The starting design is an antibody Fv directed at a 4Fe4S-binding SPASM domain-containing protein from Nitrospirota, possibly a single domain of it. All structures and binding outcomes here are computed predictions, with nothing measured experimentally.

Target sequence: MIYWLHIARQNDRTMLHKDRCPAVPSHNITTDFWEGGWFEYPDKERALAAMEQSGTNDHRKCPLCKP

Starting design: VH: EVQLVQSGAEVKKPGSSVKVSCKASGGSFSKYGYSWVRQAPGQGLEWMGGIIHSLGAINYAQKFQGRVTITADESTSTAYMELSSLRSEDTAVYYCARAPLSTSSGRSYRISWGQGTLVTVSS VL: NFMLTQPHSVSESPGKTVTISCTRSSGSIGSYNVYWYQQRPGSAPTTVIYRSNNRPSGVPDRFSGSIDSSSNSASLTISGLKTEDEADYYCQSSDSSDPGRVFGGGTKLTVL

Backbone model:
Amino acid sequence: MIYWLHIARQNDRTMLHKDRCPAVPSHNITTDFWEGGWFEYPDKERALAAMEQSGTNDHRKCPLCKP
Amino acid sequence: EVQLVQSGAEVKKPGSSVKVSCKASGGSFSKYGYSWVRQAPGQGLEWMGGIIHSLGAINYAQKFQGRVTITADESTSTAYMELSSLRSEDTAVYYCARAPLSTSSGRSYRISWGQGTLVTVSS
Amino acid sequence: NFMLTQPHSVSESPGKTVTISCTRSSGSIGSYNVYWYQQRPGSAPTTVIYRSNNRPSGVPDRFSGSIDSSSNSASLTISGLKTEDEADYYCQSSDSSDPGRVFGGGTKLTVL
């Protein structure tokens, strides 16, 4: 099951989402690695590992999709 | 005291490929994002793409999609950029740059640039 | 996608202040961070402003960055100009919904 990270470095935050969460953009998803953006992972374990490597301190789970 | 050291200048024929290396001499490789930027003679800076190895993320500028491949080797702290199907218009200085992923306001934030690699494409 | 427009050149005397503009063609300038790079002739670029208004360590406090939402532009201001400030200056920004990073066309600063 695909999981998403939204990394927002200017807010020091990374948010975990499930696939098809309404908050995840539906197309033309891009990554701005200076500021962050949306990152796709094939499973939850890889998404959580990437969250720990994100460089942000405020790590959260999306309240909408409850990953 | 962080340095990005790039491979040496290259002269290439049209239709061939070039692979430029960028070795970091300090800091944990996984704590940085790497970017590739080129500058044609007398022209401005042009972003080509970037890699964040620890996030498994690679992004390419649309202009270069299909011709550029960006990779990294964590064990040697080296980022690579390969540009294929070279044309005379690809003659440029190619720079690597890196920035820390950390957002901590108590840390010094610095984008470091390599010295540049001249790639000349001529028949 | 979007463009960043800079003046082609600016000039000013030593000791004076110069402002280099960077105007964004679409999307709000204030929604995304702006970076400023200095490039002296024959050298690699260096960063003088990150995240719109912050200086890396080693960059003098006479360099400052600002955002003007009304003109949809960012500015690099250099006060107390020195001859060593003569260089090309590039702004850069991005859009998390649009691939890639965009540089402005560059501004040649001449210190007379």

Binder residues are marked HC (heavy chain) or LC (light chain), and unmarked residues belong to the target. Numbering runs sequentially along each chain and follows no antibody scheme.

The heavy chain gathers around the target's aromatic F33, W34 and F39. From CDR-H2, HC L55 lies against F39, A50 and Q53, while in CDR-H3, HC L101 meets R9 and HC T103 hydrogen-bonds to D12 and the G55 backbone. The light chain's share is more polar: LC N33 and LC Y35 hydrogen-bond to E35, and LC R101 forms a salt bridge with D32. Each step modifies the current lead, initially this design, and is compared with it.

## Step 1: LC D95S and LC S97G

Together, LC D95S and LC S97G in CDR-L3 are predicted to be neutral. Both positions only graze T30 before and after, and the second also brushes N28, so trimming them probably removes little of use. HC W47 loses its contact with F33, and neither change is kept.

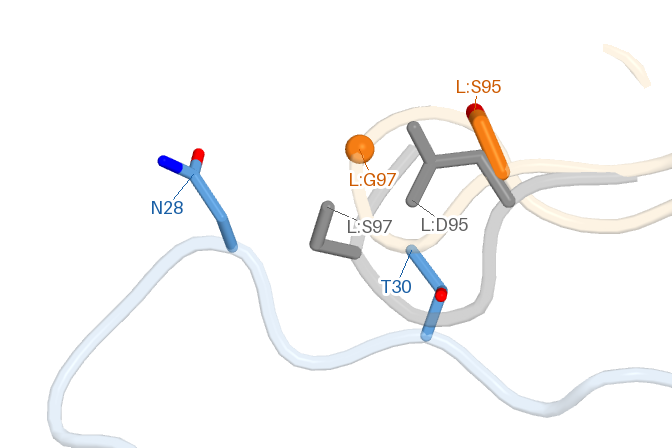
LC D95S and LC S97G near N28 and T30, with the old binder laid onto the new pose, old side chains in gray, new ones in orange and target residues in blue. Dashes in these pictures mark polar contacts in a single prediction; the discussion ignores those that don't recur across predictions.

## Step 2: HC I111F

HC I111F in CDR-H3 leaves the modelled interaction about the same. Phenylalanine rests on W34 as isoleucine does, gaining no new partner, while packing is lost between HC W47 and F33 and between LC S94 and D32. The current lead keeps isoleucine.

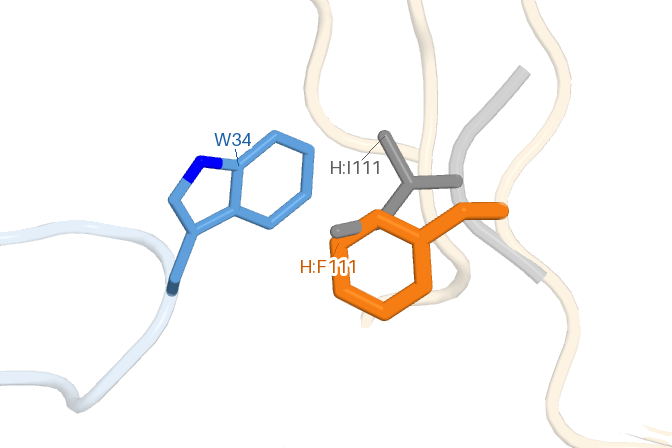
HC I111F beside target W34.

## Step 3: HC Y109N and LC D98R

Combining HC Y109N in CDR-H3 with LC D98R in CDR-L3 is predicted to be neutral. Neither residue at HC 109 steadily touches the target, and LC 98 only skims T30 whichever charge it carries, which may explain the indifference. The pair is set aside.

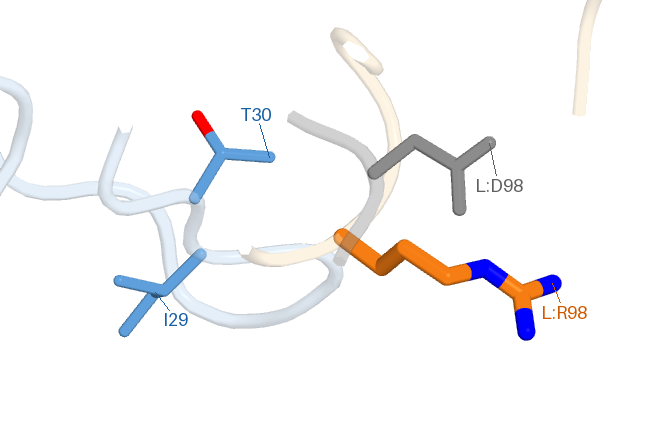
LC D98R with target I29 and T30.

## Step 4: HC A99R

With HC A99R in CDR-H3, predicted binding is essentially unchanged. Arginine retains alanine's contact with W34 and adds a hydrogen bond to its backbone, but also brings a positive charge close to R9. Repulsion may cancel the gain, and alanine stays.

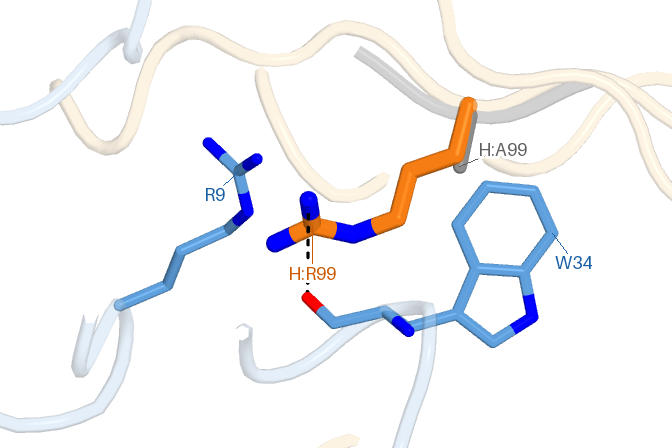
HC A99R with target R9 and W34.

## Step 5: HC G33I and LC R51E

HC G33I in CDR-H1 and LC R51E in CDR-L2 are jointly predicted to be deleterious and are dropped. Beforehand, the glycine lightly touches F33 and W34, and the arginine R9 and E35. Afterwards, the binder cannot be placed reliably. Isoleucine might crowd the rings, or glutamate might repel E35, but the two effects cannot be separated.

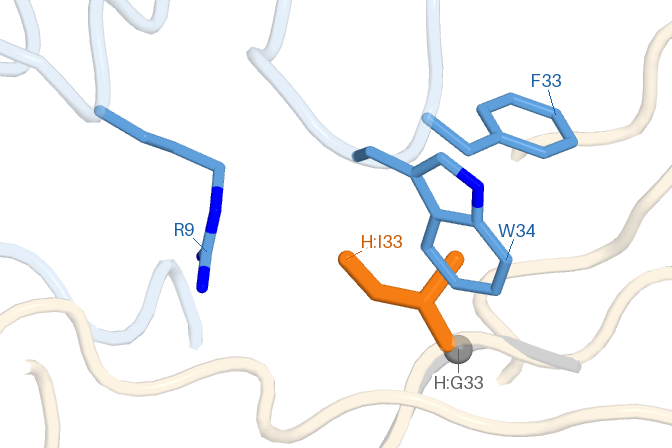
HC G33I near target R9, F33 and W34.

## Step 6: HC N59R

HC N59R in CDR-H2 makes the modelled interaction stronger. Where asparagine hardly reaches T31, arginine lies against F33 and F39 and hydrogen-bonds to the W38 backbone. Its length and flat, hydrogen-donating tip appear to suit aromatic rings beside accessible backbone. The gain comes despite loss of the HC W47 contact with F33 and the LC R101 salt bridge with D32. This variant becomes the current lead.

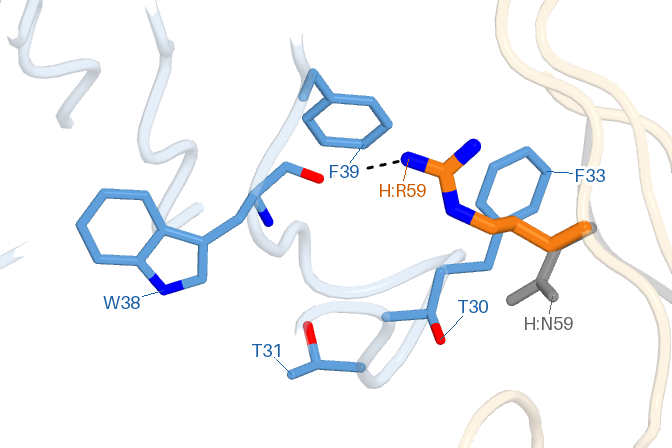
HC N59R among target T30, T31, F33, W38 and F39.

## Step 7: LC S97T

The CDR-L3 change LC S97T is predicted to be neutral and is not retained. Serine brushes N28 and T30, and threonine brushes T30 and T31, so the extra methyl group seems to find little to grip.

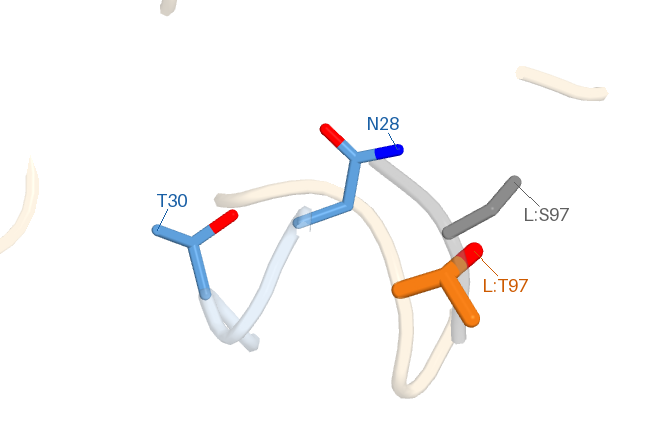
LC S97T near target N28 and T30.

## Step 8: LC D98R and LC R101F

When LC D98R and LC R101F enter CDR-L3 together, the modelled interaction gets stronger. At LC 101, arginine, already without its salt bridge, contacts only W34, whereas phenylalanine meets both F33 and W34. LC Y35 also gains contact with W34. LC 98 remains marginal, trading light contact with T30 and T31 for I29 and T31. Better aromatic packing is a plausible cause, though neither change is tested alone. Both are carried forward.

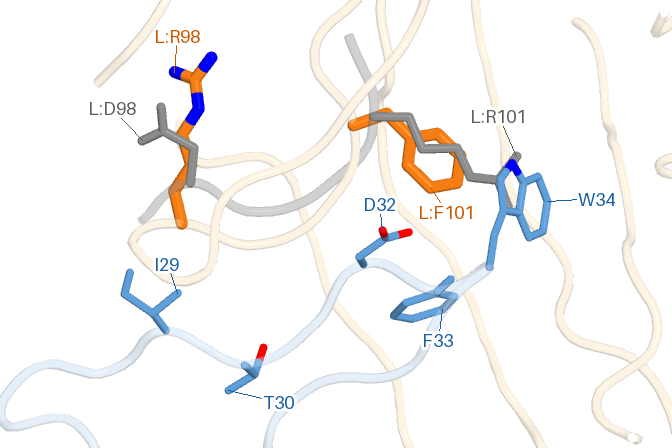
LC R101F and LC D98R with target I29, T30, D32, F33 and W34.

## Step 9: HC L101R

HC L101R in CDR-H3 is predicted to be strongly deleterious. Leucine rests against R9 and bonds to it through its own backbone, but arginine only grazes R9 and G55. Nearby HC T103 loses its R9 packing, its bond to D12 and its backbone pairing with G55. Repulsion from R9 may unsettle the loop, and new contacts elsewhere with Q53 and Q10 do not compensate. Leucine stays.

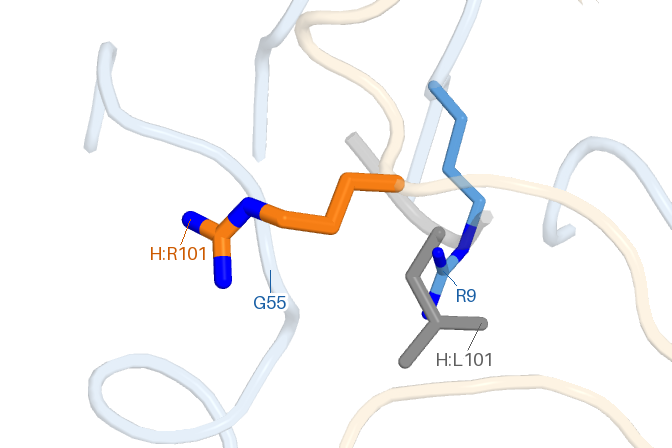
HC L101R near target R9 and G55, with the old binder laid onto the new pose.

## Step 10: HC L55Y and HC T103Q

With HC L55Y in CDR-H2 and HC T103Q in CDR-H3, the modelled interaction gets much weaker, and both are discarded. In the current lead, the leucine fits among I7, F39, A50 and Q53, and the threonine bonds to D12 and G55. The variant has no dependable binding geometry. Either larger side chain could overfill its site.

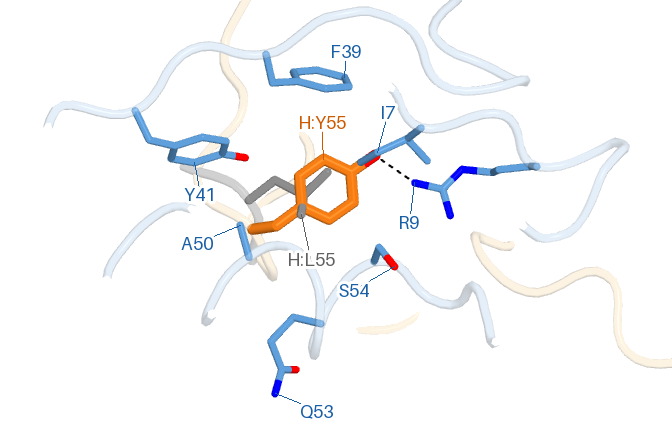
HC L55Y among target I7, F39, Y41, A50 and Q53.

## Step 11: LC S97F

LC S97F makes no appreciable difference to predicted binding and is not kept. Serine's faint contact with I29 gives way to phenylalanine lying on N28. As with glycine and threonine earlier, the side chain at this edge of CDR-L3 seems to matter little.

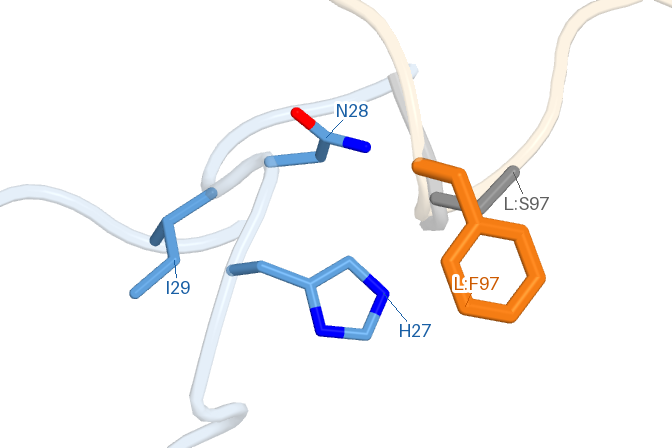
LC S97F beside target H27, N28 and I29.

## Step 12: HC I111W

HC I111W in CDR-H3 is predicted to be beneficial and joins the current lead. Isoleucine contacts only W34, while tryptophan spans F33 and W34. The surroundings adjust: HC I52 and HC L101 gain W34 as LC Y35 leaves it, HC Y109 replaces HC L101 against R9, and LC R51 loses a salt bridge with E35. The larger ring system may provide reach that phenylalanine lacks in step 2, although the rest of the binder also differs between these steps.

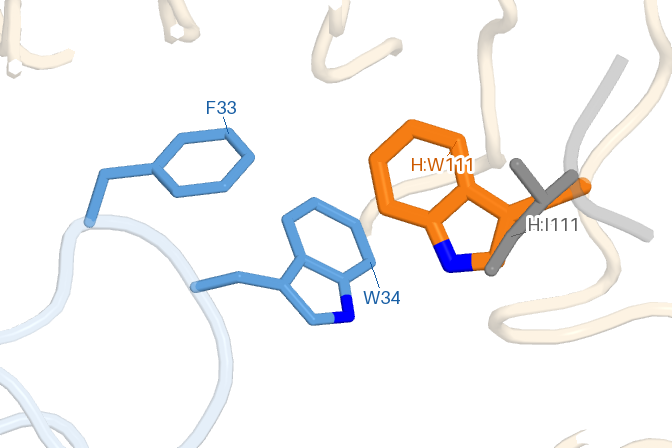
HC I111W with target F33 and W34.

## Step 13: HC L55T

HC L55T in CDR-H2 greatly weakens the modelled interaction and is dropped. Leucine sits against I7, A50 and Q53, with its backbone bonded to Y41, whereas threonine leaves the binder's placement uncertain. A shorter, more polar side chain probably covers this largely nonpolar patch poorly.

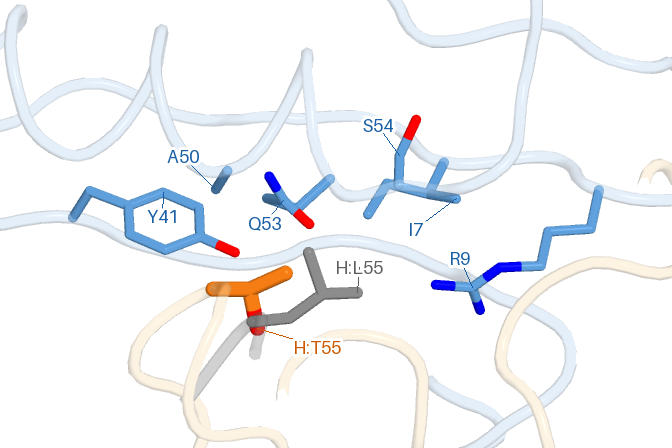
HC L55T among target I7, Y41, A50 and Q53.

## Step 14: HC L101P and HC Y109N

The CDR-H3 pair HC L101P and HC Y109N is predicted to be highly deleterious. Proline touches G55 in place of leucine's W34, and asparagine keeps none of tyrosine's packing against R9 and W34. The binder shifts, and HC I52 also loses W34. HC Y109N is tolerated in step 3, but there the tyrosine has no steady contact to lose, so either change could be responsible here. Neither is kept.

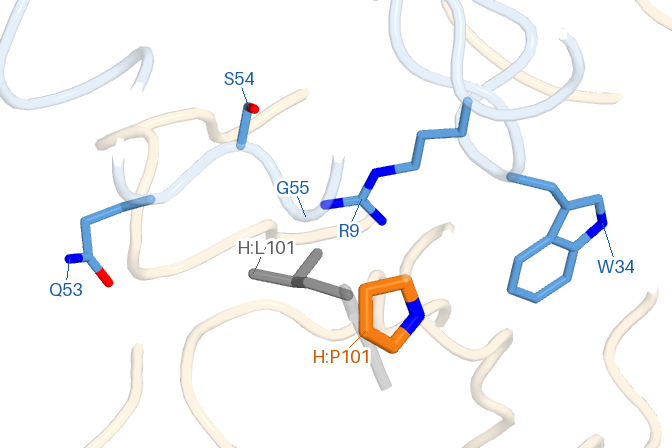
HC L101P with target R9, W34, Q53, S54 and G55.

## Step 15: HC Y34M

After HC Y34M in CDR-H1, the modelled interaction gets weaker, so tyrosine stays. Both side chains make only glancing contact with F33, and the contacts do not explain the loss.

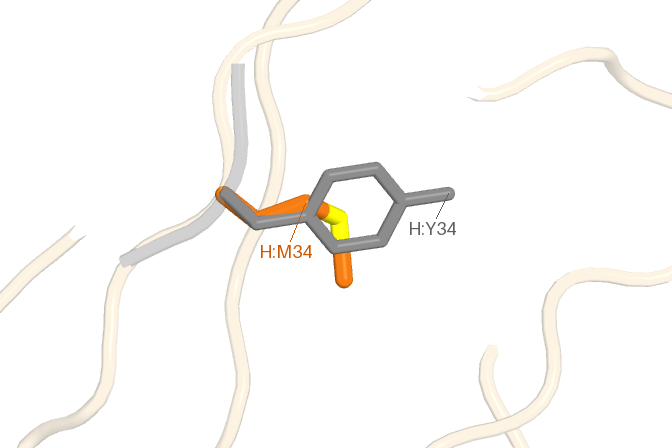
HC Y34M, with no target residue close enough to be drawn.

## Step 16: HC R59V

HC R59V in CDR-H2 is predicted to be strongly deleterious. Valine still touches F33 but gives up arginine's contact with F39 and its hydrogen bonds to the T31 and W38 backbones. Elsewhere, LC P99 loses its backbone bond with F33, and new bonds to N57 and D32 do not make up the difference. With step 6, this suggests that the position needs both reach and hydrogen-bond donors. Arginine is retained.

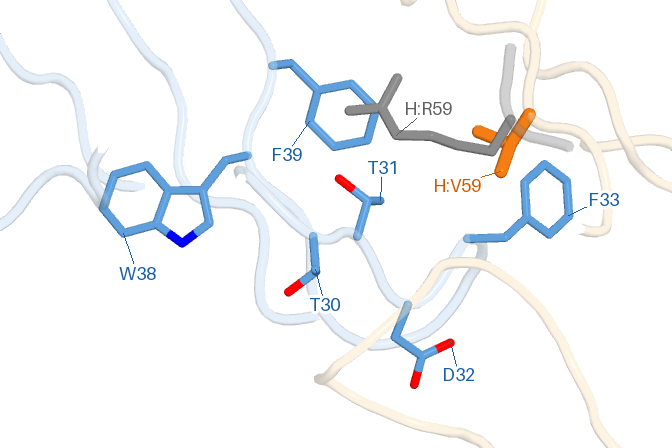
HC R59V among target T31, F33, W38 and F39.

## Step 17: HC A57G and LC G100P

Pairing HC A57G in CDR-H2 with LC G100P in CDR-L3 weakens the modelled interaction, and neither is adopted. Without its methyl group, HC 57 hardly reaches F39. Proline at LC 100 loses glycine's light contact with D32 and F33, while LC P99 loses its backbone bond with F33 and LC S94 its packing against E35. Reduced packing, a constrained loop or both may be responsible.

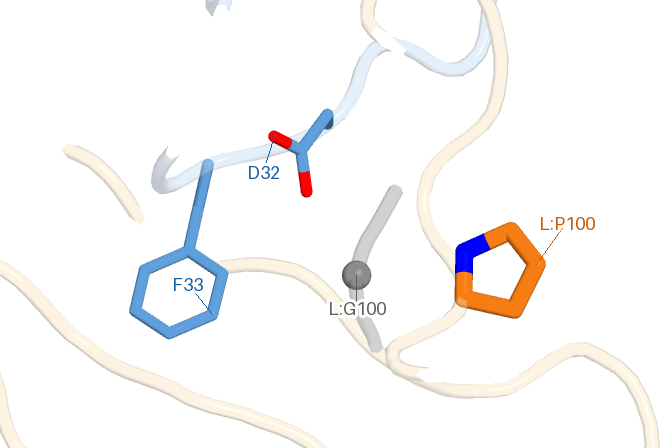
LC G100P near target D32 and F33.

## The final design and what the target favors

The best design overall carries HC N59R, HC I111W, LC D98R and LC R101F. Its modelled interaction is much stronger than that of the starting design, and its interface is predicted with confidence.

Final design: VH: EVQLVQSGAEVKKPGSSVKVSCKASGGSFSKYGYSWVRQAPGQGLEWMGGIIHSLGAIRYAQKFQGRVTITADESTSTAYMELSSLRSEDTAVYYCARAPLSTSSGRSYRWSWGQGTLVTVSS VL: NFMLTQPHSVSESPGKTVTISCTRSSGSIGSYNVYWYQQRPGSAPTTVIYRSNNRPSGVPDRFSGSIDSSSNSASLTISGLKTEDEADYYCQSSDSSRPGFVFGGGTKLTVL

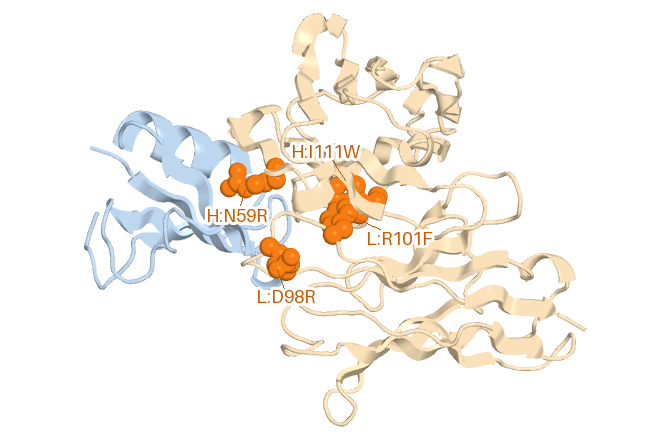
The whole final complex, with the target in pale blue, the binder in pale orange and side chains that differ from the start as orange spheres.

The predictions favor a binder that encloses F33 and W34, with tryptophan at HC 111 and probably phenylalanine at LC 101, supported by HC I52, HC L101 and HC Y109. At HC 59 they favor arginine, which can lie against F33 and F39 while bonding to target backbone. At HC 55 they favor a medium-sized hydrophobic side chain, here leucine, against I7, A50 and Q53. Polar contacts border this core: HC T103 bonds to D12, G55 and N57, LC N33 and LC Y35 to E35, and the CDR-L3 backbone to D32 and F33.

The predictions argue against shortening HC 55 or HC 59 and against methionine at HC 34. Added positive charge near R9 brings no gain at HC 99 and a large loss at HC 101, and varying LC 97 offers little. Prolines at HC 101 and LC 100, extra bulk at HC 33, HC 55 and HC 103, glycine at HC 57 and glutamate at LC 51 also warrant caution, although that evidence comes only from paired changes.